Nanobody substitutions at the YczG interface

The target is the HTH-type transcriptional regulator YczG from Actinomycetes, possibly a single domain of it.

Target sequence: MSDDRHPATEDLRLRKVLAALADPVRLTMVRALAALDESPCVELHHTAGLTISQPTFSHHQKVLREAGILRERVHGAQRIISLRTEDLDACFPGLLKAVLATPEDLV

Starting nanobody, numbered sequentially along the chain: EVQLVESGGGLVQPGRSLTLSCAASGSTDVLRRAGWYRQAPGKQRELVAAISDWATFYADSVKGRFTISRDNAKNSIYLQMNSLRPEDTALYYCARLDSRGGSPDYWGQGTQVTVSS

Folding the sequences together gives this model.
Amino acid sequence: MSDDRHPATEDLRLRKVLAALADPVRLTMVRALAALDESPCVELHHTAGLTISQPTFSHHQKVLREAGILRERVHGAQRIISLRTEDLDACFPGLLKAVLATPEDLV
Amino acid sequence: EVQLVESGGGLVQPGRSLTLSCAASGSTDVLRRAGWYRQAPGKQRELVAAISDWATFYADSVKGRFTISRDNAKNSIYLQMNSLRPEDTALYYCARLDSRGGSPDYWGQGTQVTVSS
Repeated sequence: MSDDRHPATEDLRLRKVLAALADPVRLTMVRALAALDESPCVELHHTAGLTISQPTFSHHQKVLREAGILRERVHGAQRIISLRTEDLDACFPGLLKAVLATPEDLV
Repeated sequence: EVQLVESGGGLVQPGRSLTLSCAASGSTDVLRRAGWYRQAPGKQRELVAAISDWATFYADSVKGRFTISRDNAKNSIYLQMNSLRPEDTALYYCARLDSRGGSPDYWGQGTQVTVSS
């Protein structure tokens, strides 16, 4: 069963991806997921060192999901989130790698 | 069976450097997704740094001072710790991340780092 809460790969748009990445909380989430490969949703909030409320964290997650940057799946009793790295690289070659290689003092 | 062995901890003065090492046994790809965690007395264990094929990630408190690296030929990861501060004092753990859940599933026994005058 597909989850239509996630845009299809052909529907990804550069402007939406760039807008979703233009936030320091969302950049922290993306970098953490890239290094961890995937994370339970509740644990990403803690692991990434974010001090924001749970509703605010859920908003950021929704923004990333709707832009096509992250994917959610159910595994047992948990929601697991990961980056759509292959889809992003196919649509926007080199974009995610450049974002992840950016030194922290330029973020 | 997977075993993770940390080394390189010790007592150092503030401002000095240490390099931690973690060697894995049992499986060749154990440390492709891995990280360093630390636990100070009375505090929760926290992620210090993580490494994958795509990226490295660092806790805010160590950015610019610590560097994680990986040597696949030696089945090892390392943590270069520069400009050490007393608040870096902790038991440091190497951990493997389970790709199915994104949480560590194997831990080393830890190596103590103490930063004091």

All structures and binding effects described here are computed, and none has been measured.

The first mutant carries the nanobody substitution S103R, and its predicted affinity is essentially unchanged. In CDR3, a hydrogen bond from S103 to target E43 becomes a salt bridge, while binder R100 loses a backbone hydrogen bond to target E38. The two effects may offset each other. The starting design remains the parent.

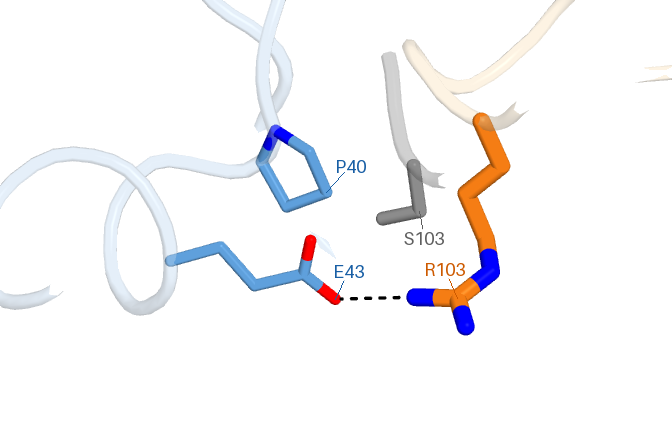
S103R beside target P40 and E43, with the old side chain gray, the new one orange and target residues blue. The close-ups each come from a single predicted structure, whose polar contacts are dashed; a bond that most other predictions lack is treated as absent in the text.

With F57Y, R100L and G101D, predicted affinity falls sharply. In the parent, CDR2 residue F57 rests on target R31, A32 and A48. In CDR3, the R100 backbone bonds to target E38 and R73, and that of G101 to E38. The mutant cannot be placed reliably, so the cause is unresolved.

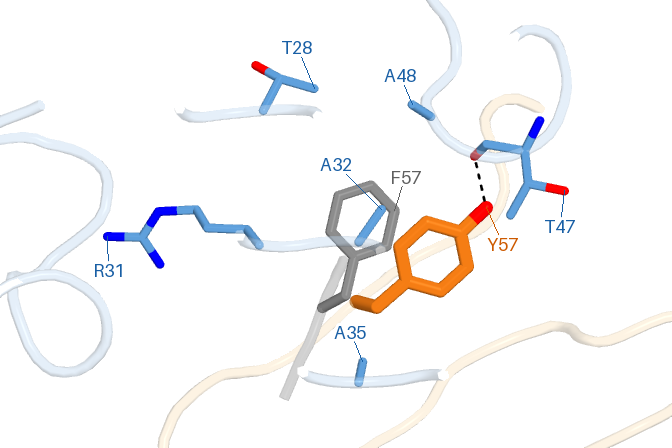
F57Y near target R31, A32 and A48.

A50W ranks far worse. This CDR2 alanine only grazes target A35 and L36, and the tryptophan version yields no dependable complex. The indole is probably too large for the available space.

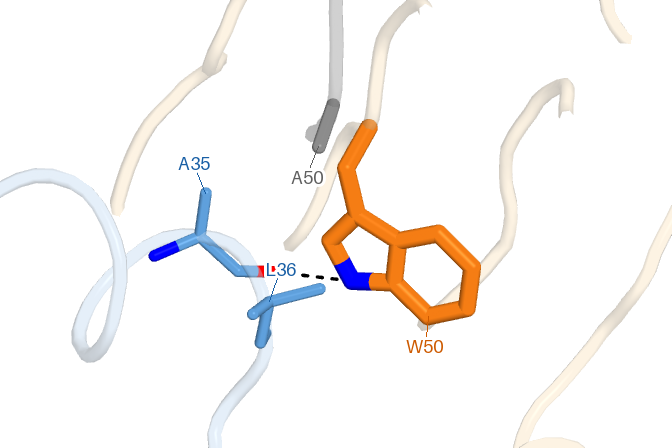
A50W beside target A35 and L36.

The combination W54H, A55I and R100H comes out far behind in the prediction. The parent's CDR2 lays W54 against target T85, L96, K97 and L100, and A55 against target A34, A35 and L100. A smaller, more polar ring and a bulkier neighbor could both disturb this largely nonpolar patch, but the mutant's binding mode is uncertain and position 100 also changes.

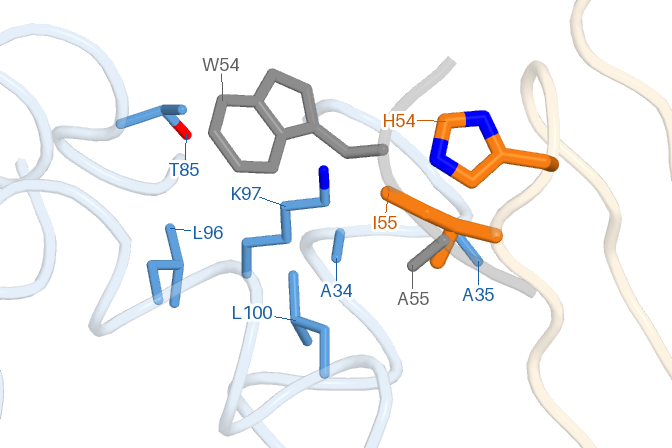
W54H and A55I near target A34, A35, L96 and L100.

Introducing S52G, G101F and S103R raises predicted affinity. In CDR2, G52 gives up the serine's hydrogen bond to the target A34 backbone and most of its contact with A35. F101 keeps the backbone bond to target E38 and adds a ring against target P40, H75 and I80, while R103 forms a salt bridge with target E43. Elsewhere, framework K63 gains a hydrogen bond to target T28, binder L97 loses its packing against target L36, and binder R100 loses its bond to E38. The new aromatic contact plausibly outweighs the losses, though it is not isolated here. All three substitutions pass into the new parent.

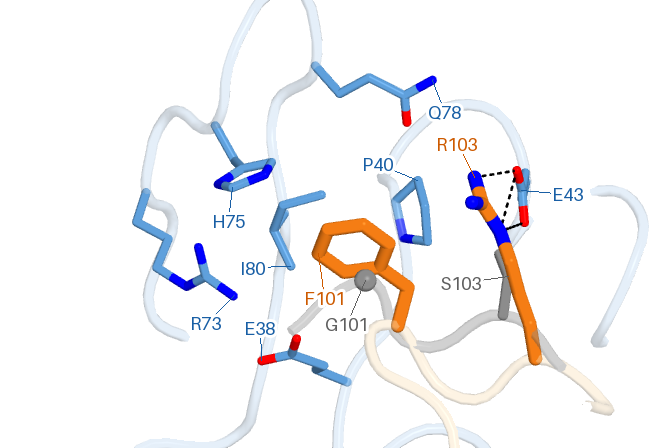
G101F and S103R among target E38, P40, E43, H75 and I80.

Predicted affinity is much lower with F57I, R100K and G102P. No trustworthy structure emerges, but in the parent the backbone of CDR3 residue G102 bonds to that of target E38. Proline lacks an amide hydrogen and restricts the loop, which could disrupt this pairing. Removing the F57 ring from target R31, A32 and A48 may also contribute.

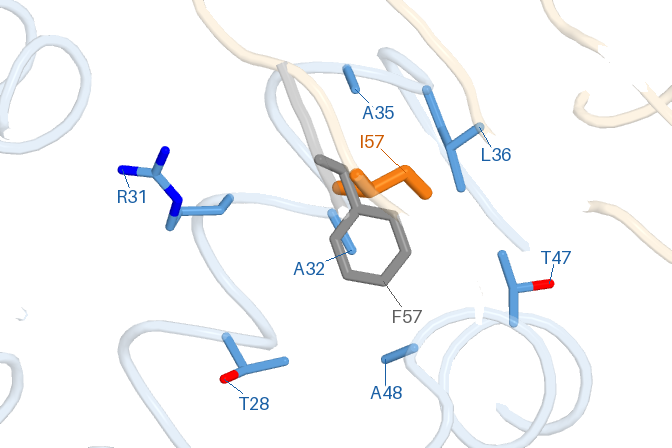
F57I near target R31, A32 and A48.

A mutant bearing R33G, W54E and A55F ranks far worse. In the parent, CDR1 residue R33 lies against target D37, W54 now meets target A34, L83, L96 and L100, and A55 touches target A34. Glutamate would be a poor match for those leucines, although without a reliable complex no single substitution can be blamed.

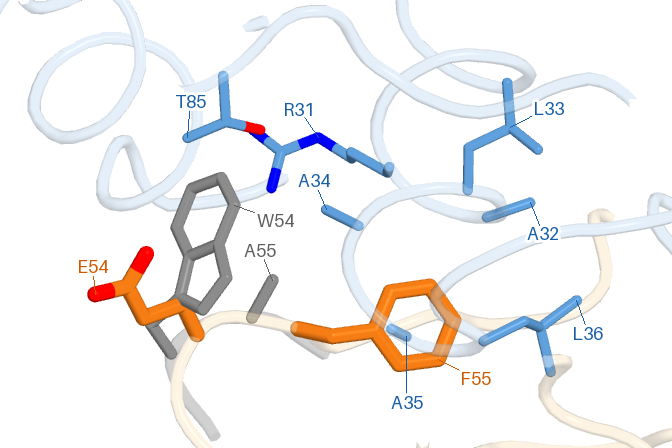
W54E and A55F laid onto the parent's pose, near target A34, A35 and T85.

Pairing W54N with A55L also lowers predicted affinity steeply. The mutant's placement is uncertain. Asparagine probably cannot cover the target leucines as tryptophan does, and the longer side chain at binder position 55 may crowd target A34.

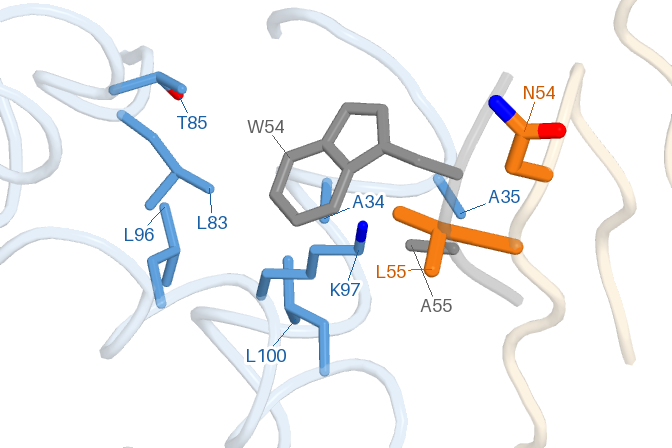
W54N and A55L near target A34, L83, L96 and L100.

G102E alone comes out far behind in the prediction. The parent's backbone pairing with target E38 gives way to a complex that cannot be modelled with confidence. The loop may need glycine's small size or flexibility, which would also fit the earlier proline mutant, and an acid beside target E38 could add repulsion.

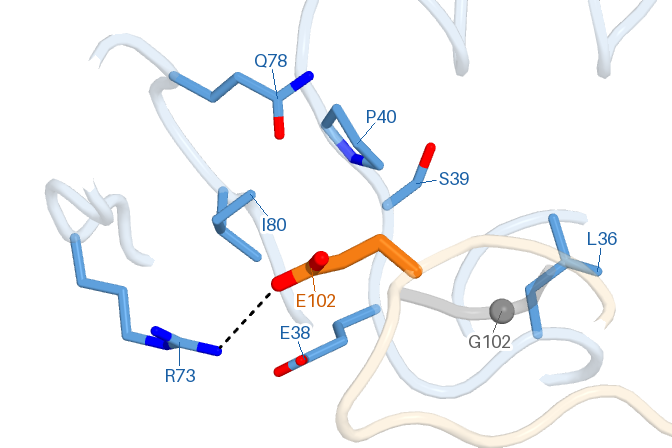
G102E near target E38, S39 and P40.

For A55L with F57M, predicted affinity is much lower. These substitutions enlarge the residue facing target A34 and replace the flat ring over target R31, A32 and A48 with a flexible chain. Either could spoil the CDR2 fit, and there is no credible pose to distinguish them.

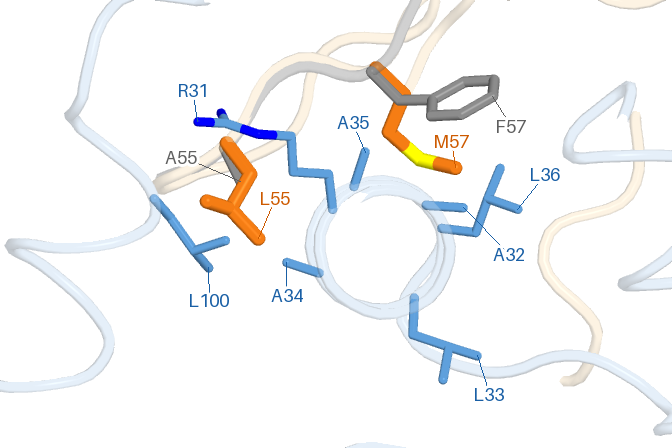
A55L and F57M laid onto the parent's pose, near target R31, A32 and A34.

D98S ranks better and is carried forward. Neither residue at this CDR3 position makes a lasting contact with the target, so the contacts do not explain the gain. An effect on loop shape or overall charge is possible.

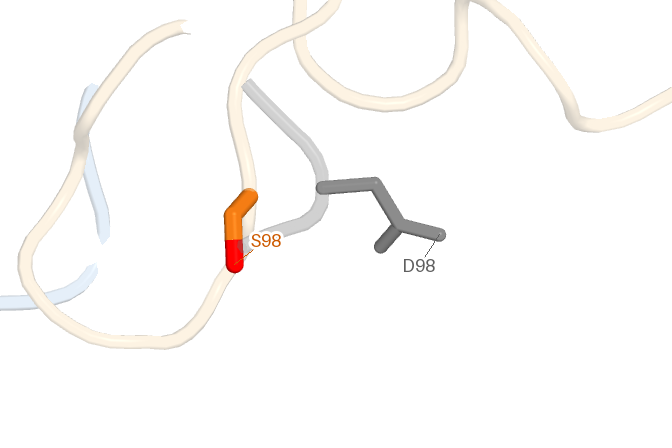
D98S, with no target residue close enough to be drawn.

With F101N, predicted affinity falls a long way. The phenylalanine lies against target P40, H75 and I80 and bonds through its backbone to E38, whereas asparagine only brushes target E38, S39 and P40. Framework L47 gains contact with target T47, and W54 loses target L83. This single substitution shows that F101 matters to the prediction, probably because of its broad nonpolar surface.

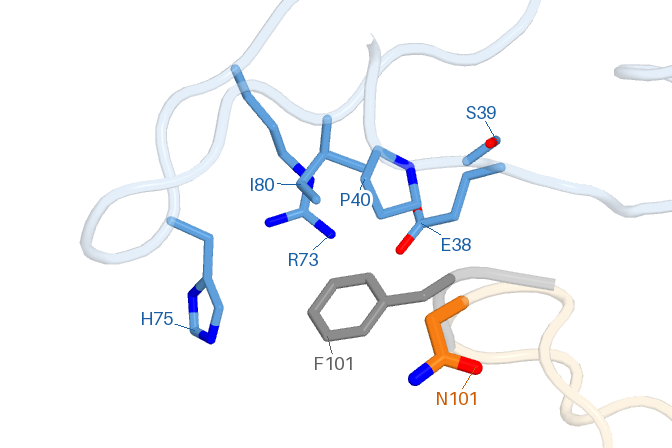
F101N among target E38, P40, H75 and I80.

L97I and S99G together come out ahead in the prediction. In CDR3, I97 settles against target L36, which the leucine scarcely reaches, while position 99 stays in marginal contact with target D37 and E38. Binder R33 gains packing against target A35 and L36, and W54 loses contact with target T85. A closer fit around L36 may account for the gain, whether through isoleucine's branching or glycine's flexibility. Both substitutions join the parent.

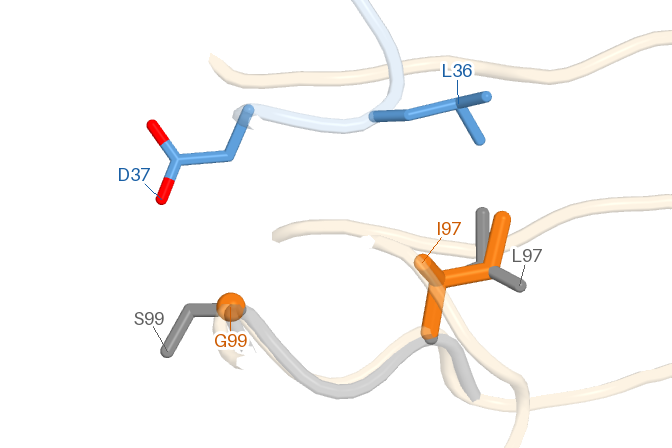
L97I and S99G beside target L36 and D37.

The mutant with R33N, F57K and R103H ranks far worse. The parent's R33 hydrogen-bonds to the target A35 backbone and lies along A35, L36 and D37. Shortening it, replacing the F57 ring with a charge and removing the arginine paired with target E43 alter three contact sites at once. No convincing complex remains to separate their effects.

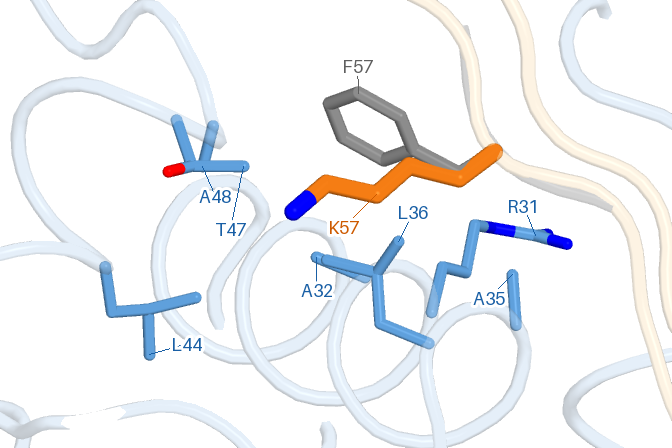
F57K laid onto the parent's pose, near target R31, A32 and A48.

Predicted affinity is lower for A50L with F101H. L50 makes fuller contact with target A35 and L36 than alanine does, but H101 loses the phenylalanine's packing and backbone bond, only skimming target P40 and E43. Binder F57 and R103 gain packing on target T28 and E43, respectively, while binder R33 loses packing on A35, I97 loses L36, and K63 loses its bond to T28. The more polar ring is a likely cost, as with F101N, though L50 may also displace its neighbors.

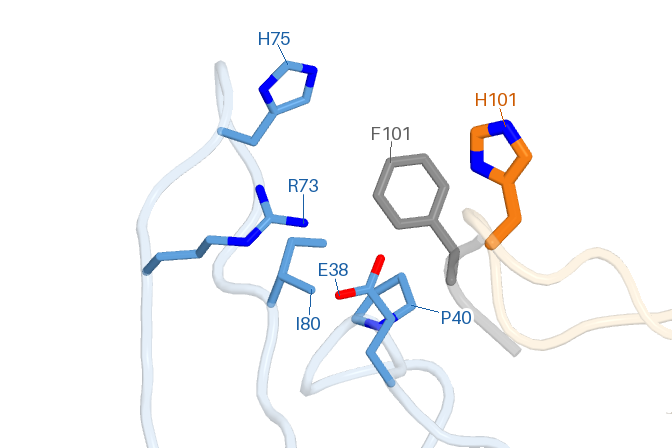
F101H among target E38, P40, H75 and I80.

W54Y and R103Y leave the mutant far behind in the prediction. Y54 keeps contact with target L100 but loses the tryptophan's reach to A34 and L96. Y103 rests against target E43 without a salt bridge. A new bond from binder R33 to the target A34 backbone and contact between binder A55 and target L100 do not compensate. The smaller ring, the missing charge or both may be responsible.

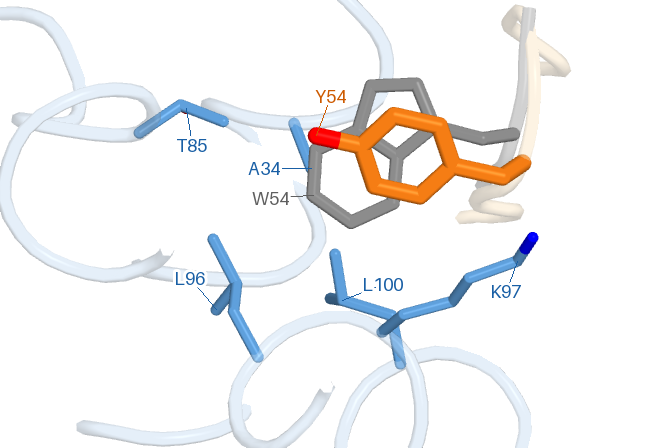
W54Y near target A34, L96 and L100.

Restoring two starting residues through F101G and R103S cuts predicted affinity sharply. G101 retains the backbone bond to target E38 but leaves P40, H75 and I80 uncovered, and S103 hardly reaches target E43. Binder R100 now lies near the like-charged target R73, binder R33 loses packing on target A35, and K63 loses its bond to target T28. The result supports F101 and R103 as a pair and suggests that the backbone bond cannot stand in for their side chains.

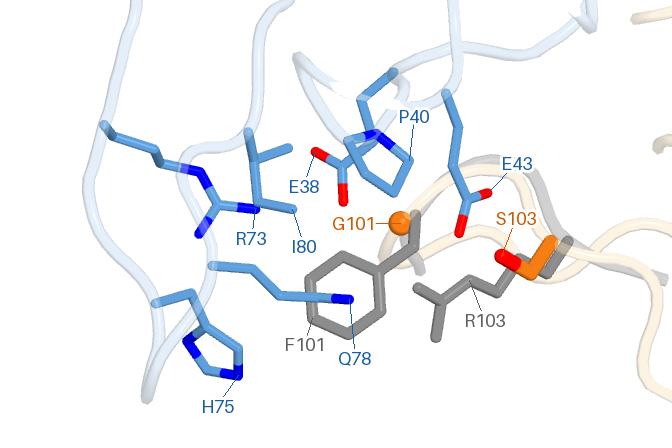
F101G and R103S among target E38, P40, E43, H75 and I80.

The CDR2 substitutions I51Y, G52M and A55E together rank far worse. In the parent, I51 and G52 lightly touch target A35, and A55 sits against target A34. Three larger residues may overcrowd this helical surface, though the mutant's geometry is too uncertain to confirm it.

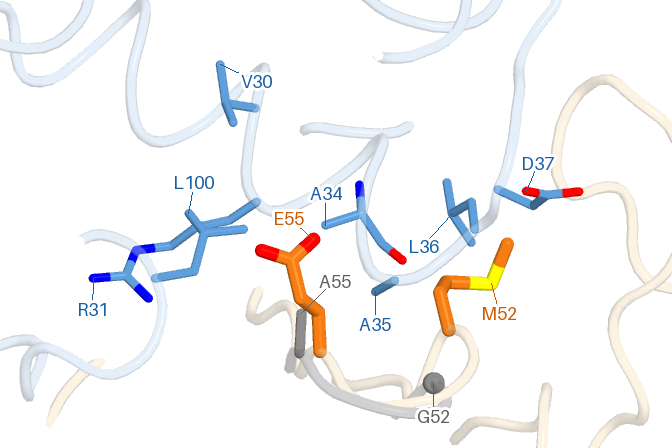
G52M and A55E laid onto the parent's pose, near target A34, A35 and L100.

With R33L, F57Y and G99E, predicted affinity is much lower, and no reliable arrangement is found. Leucine cannot make the arginine's side-chain bond to target A35, tyrosine adds a hydroxyl near target A32 and A48, and E99 brings an acid toward target D37 and E38. Any of these could contribute.

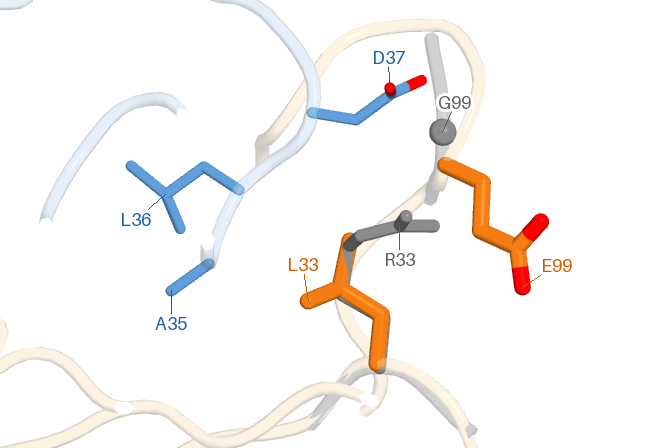
R33L and G99E laid onto the parent's pose, beside target A35, L36 and D37.

The best design overall carries S52G, L97I, D98S, S99G, G101F and S103R. It ranks far better than the starting nanobody, and its interface is predicted with confidence.

Final sequence: EVQLVESGGGLVQPGRSLTLSCAASGSTDVLRRAGWYRQAPGKQRELVAAIGDWATFYADSVKGRFTISRDNAKNSIYLQMNSLRPEDTALYYCARISGRFGRPDYWGQGTQVTVSS

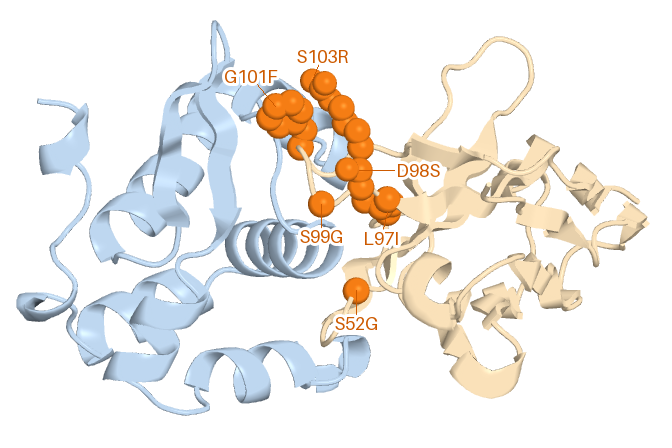
The whole final complex, with the target pale blue, the binder pale orange and side chains that differ from the start as orange spheres.

In CDR3, the predictions favor phenylalanine at 101 over target P40, H75 and I80, and glycine at 102 for backbone pairing with target E38. Single substitutions support both, as well as serine over aspartate at 98. Isoleucine at 97 against target L36, glycine at 99 and arginine at 103 opposite target E43 are favored only as parts of combinations.

Elsewhere, the favored binder keeps R33 along target A35 to D37, the large W54 ring on target A34, L96 and L100, and F57 on target R31, A32 and A48, though none of these is varied alone. Framework K63 reaches target T28 and E104 but is untested. Binder positions 50, 52 and 55 appear best kept small. The predictions argue against bulk near target A34 to L36, polar replacements for the three aromatic residues, and acidic side chains near target D37 and E38.